# Tuning an antibody against a DUF5615 protein

The target is a DUF5615 domain-containing protein from Acidobacteriota: MKIRFQADADLNQRIVRAVRRGQPAIDFQTADEAQIRTLNDPEVLATAAAEARIVVTHDRTTMPVHFATFIGRQNSPGVFVLSQFLPLKLATGELIMIWEASEAEEWTNILQFLPL

The starting binder is an antibody Fv: VH: DVQLQESGPSLVKPSQTLSLTCSVTGDSIDYDAWSWIRKFPGNRLEYMGFVEDDRYIYYNPSLKSRISITRDTSKNQYYLDLNSVTTEDTATYYCANDSQDYWGQGTLVTVSA VL: DIVLTQSPATLSVTPGNSVSLSCRASQSVGNMLHWYQQKSHESPRLLIKYATTLDSGIPSRFSGSGSGTDFTLSINSVETEDFGMYFCQQLFGDPPTFGGGTKLEIK

The site includes a largely hydrophobic target stretch, F85 through L88, beside polar S83 and Q84. Target N12 and H58 offer hydrogen bonds, while R14 and R60 bring positive charge. Numbering runs sequentially along each chain, without an antibody numbering scheme.

All structures and binding effects here come from computation, not measurement. Each round mutates the parent sequence, the best design so far, and is judged against it.

## The CDR3 loops and their neighbours

Round 1 makes light-chain D94K, replacing a CDR-L3 aspartate that only grazes target R60, Q84 and F85. Predicted affinity decreases sharply, and the mutation is dropped. The variant has no reliable modelled pose, but placing a positive charge near target R60 is a plausible cause.

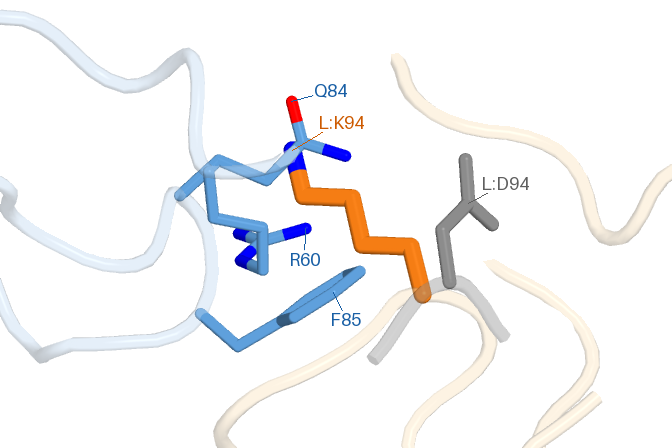
Light-chain D94K is overlaid on the parent pose near target R60, Q84 and F85, with the old side chain gray, the new one orange and target residues blue. Here and below, any dashes link polar atoms that lie close in one sampled model; the description keeps to bonds found in a majority of the models.

Round 2 pairs heavy-chain S99Y with light-chain P96F. The serine brushes target P87, and the proline rests against target F85. The pair is predicted to be very damaging and is discarded. The new contacts are uncertain, though either aromatic ring may be too large for the space it inherits.

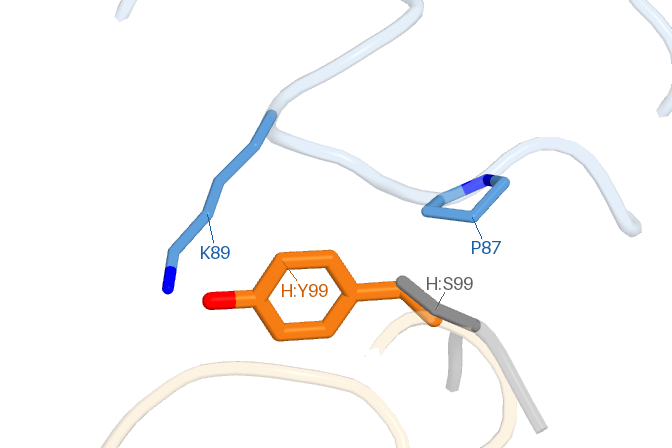
Heavy-chain S99Y is overlaid on the parent pose beside target P87 and K89.

Round 3 combines heavy-chain Y56F and Y58F with light-chain F92G and P96A. Heavy-chain Y56 touches target N12 and hydrogen-bonds to target H58, while heavy-chain Y58 lies against target Q84 and F85. Light-chain F92 contacts target F113 and makes a backbone hydrogen bond to target R60, and light-chain P96 meets target F85. The variant comes out far behind in the prediction, so the parent sequence stands. With four mutations and no dependable pose, the loss cannot be assigned to any one.

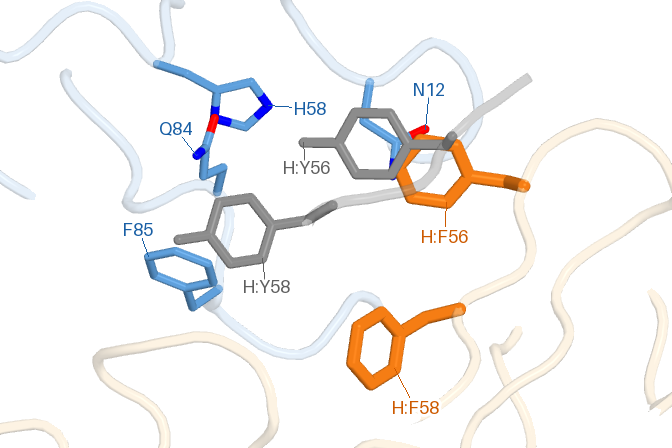
Heavy-chain Y56F and Y58F appear with target N12, H58, Q84 and F85.

Round 4 tries light-chain F92I alone, at the position that packs against target F113 and bonds through its backbone to target R60. Computed binding goes down steeply, and the mutation is set aside. No trustworthy pose emerges. Isoleucine branches close to the backbone, so it may disturb the loop shape that supports the hydrogen bond.

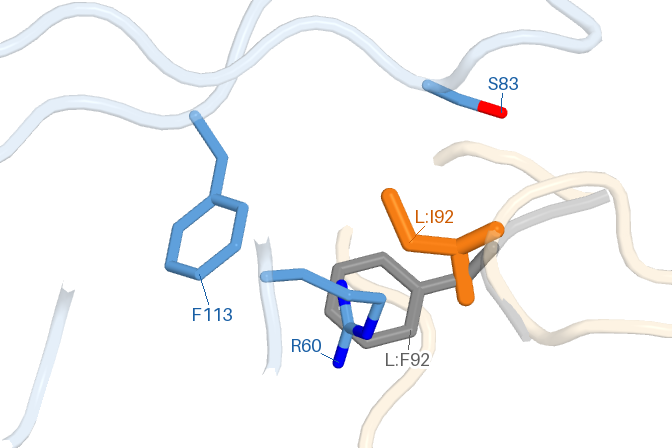
Light-chain F92I is shown with target R60, S83 and F113.

Round 5 makes heavy-chain Y56F, Y58F and D98E together with light-chain D94K. The tyrosines contact target N12, H58, Q84 and F85, heavy-chain D98 rests on target P87, and light-chain D94 sits near target R60. This is expected to be a much weaker binder and is not kept. Its contacts are unresolved, but light-chain D94K, already harmful alone in the prediction, could account for the loss.

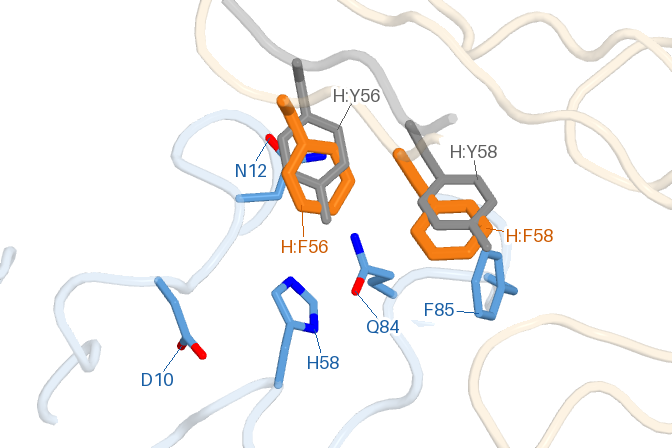
Heavy-chain Y56F and Y58F are drawn among target D10, N12, H58, Q84 and F85.

Round 6 brings together heavy-chain R55I and D98E and light-chain F92G and P95V. Heavy-chain R55 lies near the like charge of target R17, and heavy-chain D98 touches target P87. Light-chain F92 contacts target R60 and F113, whereas light-chain P95 has no lasting contact. Predicted affinity increases, and all four mutations enter the parent sequence.

Heavy-chain E98 still touches target P87 and adds a hydrogen bond to the backbone of target L88. Light-chain G92 gives up target F113 but keeps the backbone bond to target R60. Neither heavy-chain I55 nor light-chain V95 makes steady contact. Glutamate's longer reach or relief of charge repulsion may help, although neither is isolated. The ring at light-chain 92 is evidently dispensable in this combination.

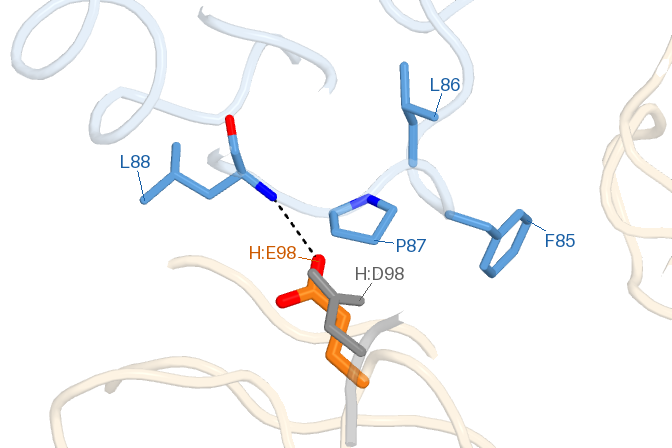
Heavy-chain D98E is shown beside target F85, L86, P87 and L88.

## The heavy-chain loops facing target N12 to R14

Round 7 makes heavy-chain I55R and Y56F. The isoleucine has no regular partner, while the tyrosine packs against target N12 and H58 and hydrogen-bonds to the latter. The pair is predicted to be advantageous, and both mutations are carried forward.

The restored arginine only brushes target Q13. The phenylalanine loses the hydrogen bond but packs against target N12, H58 and now Q84. This suggests that the ring's fit matters more than its hydroxyl, though the two mutations share the credit.

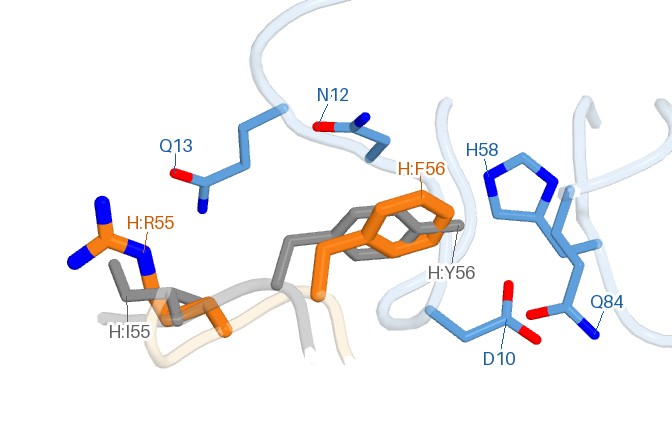
Heavy-chain Y56F and I55R appear with target D10, N12, Q13, H58 and Q84.

Round 8 introduces heavy-chain Y31E in CDR-H1, where the tyrosine skims target R14. Computed binding is essentially unchanged, and the parent sequence stays. The glutamate finds no steady partner, a reminder that an acid near an arginine need not form a salt bridge.

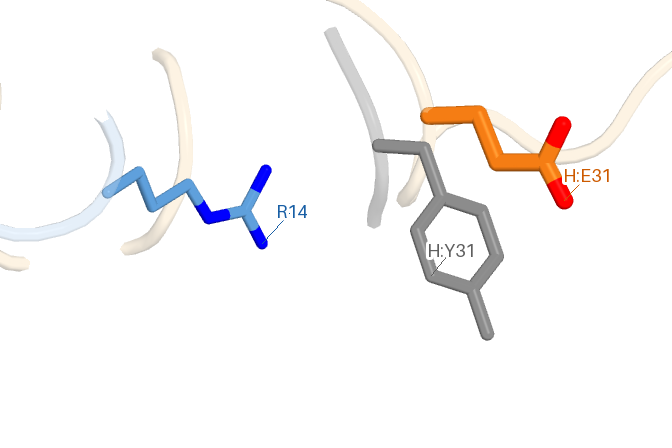
Heavy-chain Y31E is drawn with target R14.

## Around target F85, the arginines and the rim

Round 9 couples heavy-chain R55N with light-chain P96F. The arginine lightly touches target Q13, and the proline packs against target F85. Predicted affinity decreases greatly, so neither mutation is kept. The pose is uncertain, but round 2 shares light-chain P96F and fares similarly, which points tentatively to crowding at target F85.

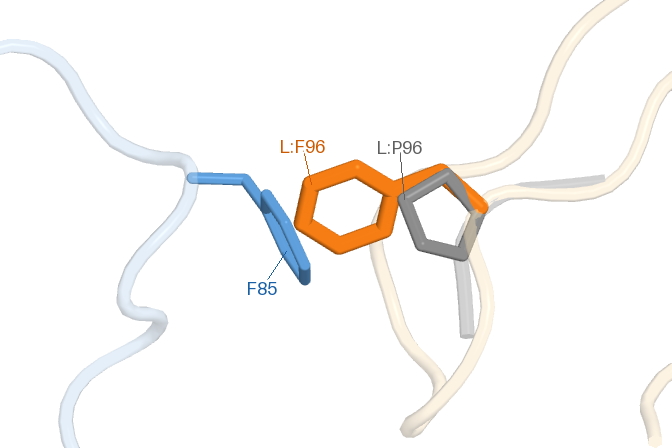
Light-chain P96F is overlaid on the parent pose next to target F85.

Round 10 applies light-chain D94K to the current parent sequence, in which the aspartate packs against target R60 and forms a salt bridge with it. The mutation is predicted to be severely damaging and is rejected. Although the lysine cannot be placed reliably, exchanging attraction for repulsion would fit both this result and round 1.

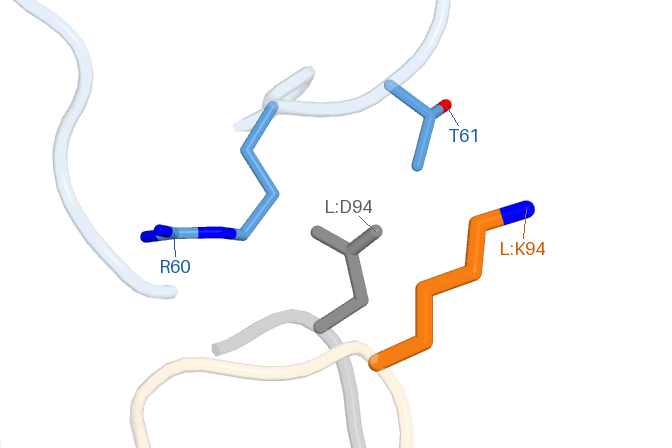
Light-chain D94K is shown with target R60 and T61.

Round 11 makes heavy-chain E52D and D53W. Both original acids form salt bridges with target R14, and the glutamate also packs against it and hydrogen-bonds to target N12. The variant comes out far behind in the prediction and is dropped. No dependable pose is available. The shorter acid may fall short of target N12, or the tryptophan may add awkward bulk while removing a salt bridge.

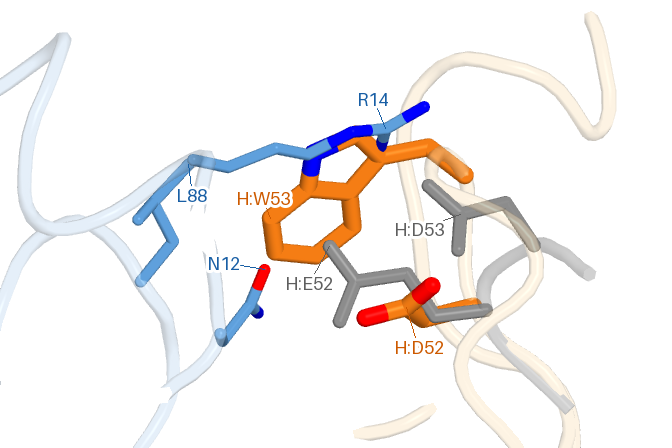
Heavy-chain E52D and D53W are overlaid on the parent pose with target N12, R14 and L88.

Round 12 tests light-chain N31T, at a CDR-L1 position that just reaches target P115. It is predicted to be tolerated, with no clear gain, and is not adopted. The threonine makes no persistent contact, so this rim position probably contributes little.

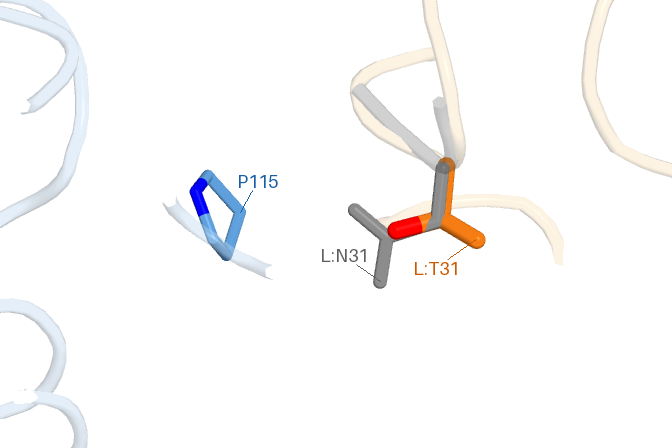
Light-chain N31T appears beside target P115.

Round 13 combines heavy-chain A33P, E52Y and E98S with light-chain G92Y. The alanine has no steady contact, heavy-chain E52 engages target N12 and R14, heavy-chain E98 rests on target P87, and the glycine backbone bonds to target R60. Computed binding goes down sharply, leaving the parent sequence in place. Without a credible pose the cause stays open, and the bulky tyrosines and backbone-restricting proline are all candidates.

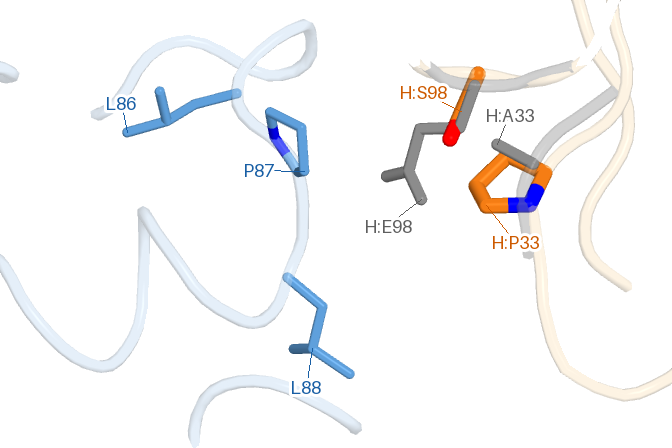
Heavy-chain E98S and A33P are overlaid on the parent pose near target L86, P87 and L88.

## Side chains of CDR-H2 and CDR-H3

Round 14 makes heavy-chain F56N and E98R. The phenylalanine lies against target N12, H58 and Q84, and the glutamate against target P87. The variant comes out about level in the prediction and is not carried forward. The asparagine keeps only target N12, while the arginine hydrogen-bonds to the backbone of target L86. The new bond may offset lost packing, or both positions may simply be permissive.

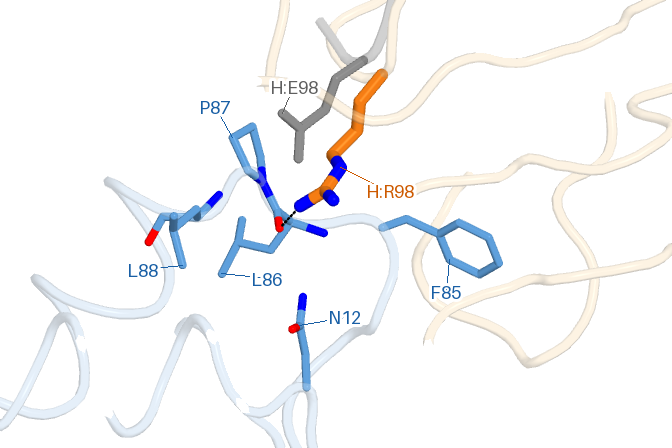
Heavy-chain E98R is shown with target N12, F85, L86, P87 and L88.

Round 15 tries heavy-chain F50L, replacing a ring that packs against target F85. The result is expected to be a far weaker binder, so the phenylalanine stays. Leucine scarcely reaches target F85, and light-chain D94 also loses its packing and salt bridge with target R60. Hydrophobicity alone seems insufficient here, as the ring may seat the target for contacts on both chains.

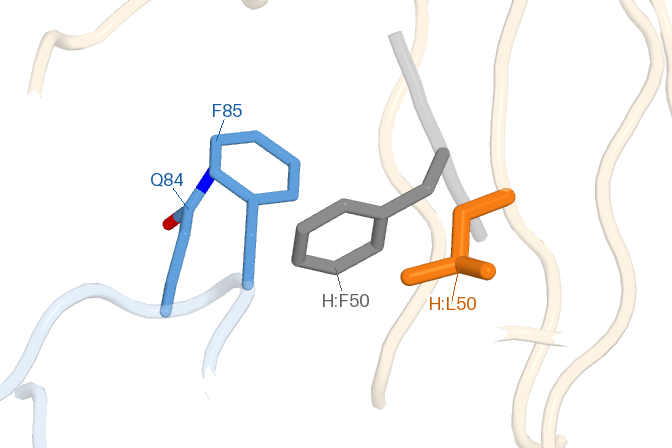
Heavy-chain F50L is drawn beside target Q84 and F85.

Round 16 makes heavy-chain E52Q. The glutamate hydrogen-bonds to target N12 and both packs against and forms a salt bridge with target R14. Predicted affinity increases, and the mutation joins the parent sequence.

Glutamine keeps the hydrogen bond and packing without the salt bridge, and heavy-chain R55 gains a salt bridge to target D32. Heavy-chain D30 and D53 already pair with target R14, so a third acid may be unnecessary. Length and shape seem to matter more than charge, consistent with the aspartate and tyrosine variants, though those carry other mutations too.

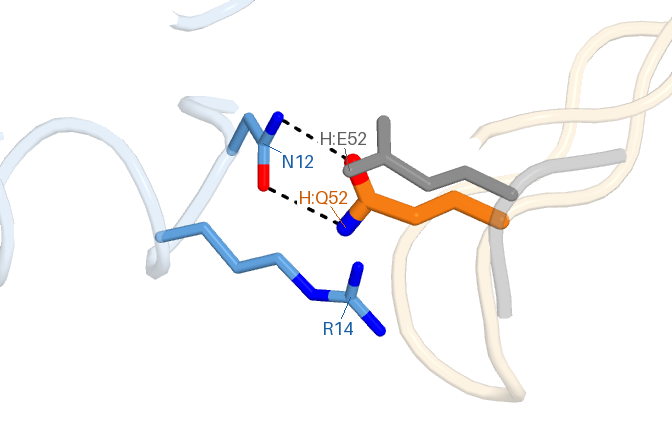
Heavy-chain E52Q appears with target N12 and R14.

## The whole interface

The best design overall is the one from round 16: VH: DVQLQESGPSLVKPSQTLSLTCSVTGDSIDYDAWSWIRKFPGNRLEYMGFVQDDRFIYYNPSLKSRISITRDTSKNQYYLDLNSVTTEDTATYYCANESQDYWGQGTLVTVSA VL: DIVLTQSPATLSVTPGNSVSLSCRASQSVGNMLHWYQQKSHESPRLLIKYATTLDSGIPSRFSGSGSGTDFTLSINSVETEDFGMYFCQQLGGDVPTFGGGTKLEIK

It carries heavy-chain E52Q, Y56F and D98E and light-chain F92G and P95V. It is expected to be a much stronger binder than the starting antibody, and its interface is modelled with confidence.

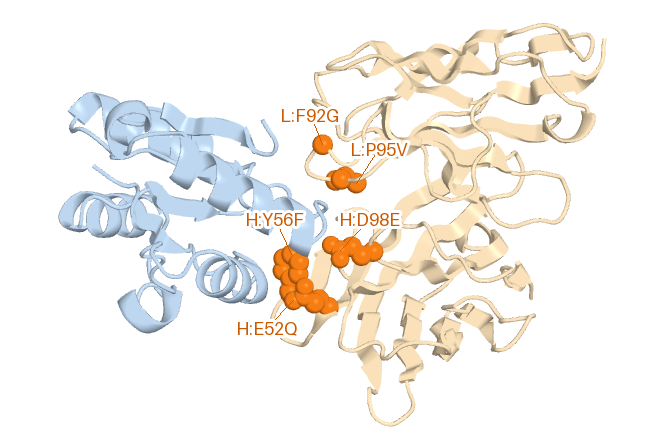
The final complex shows the target in pale blue and the binder in pale orange, with side chains that differ from the start as orange spheres.

The predictions favor a close fit around target F85, supplied by heavy-chain F50 and Y58 and light-chain L91 and P96, with the clearest evidence for the ring at heavy-chain 50. Light-chain M32 and Y50 extend this packing over target L86. At target N12 and R14, they favor glutamine at heavy-chain 52, with acids retained at heavy-chain 30 and 53. Near target R60, they favor aspartate at light-chain 94 and a backbone hydrogen bond from light-chain 92, which glycine can provide.

Phenylalanine at heavy-chain 56 and glutamate at heavy-chain 98 suit the modelled site, although these positions accept a joint replacement, and position 31 on either chain appears forgiving. The changes to avoid, by these predictions, are lysine at light-chain 94, isoleucine at light-chain 92 and leucine at heavy-chain 50. On the weaker evidence of combined mutations, they also discourage resizing light-chain P96 or the side chain at heavy-chain 52.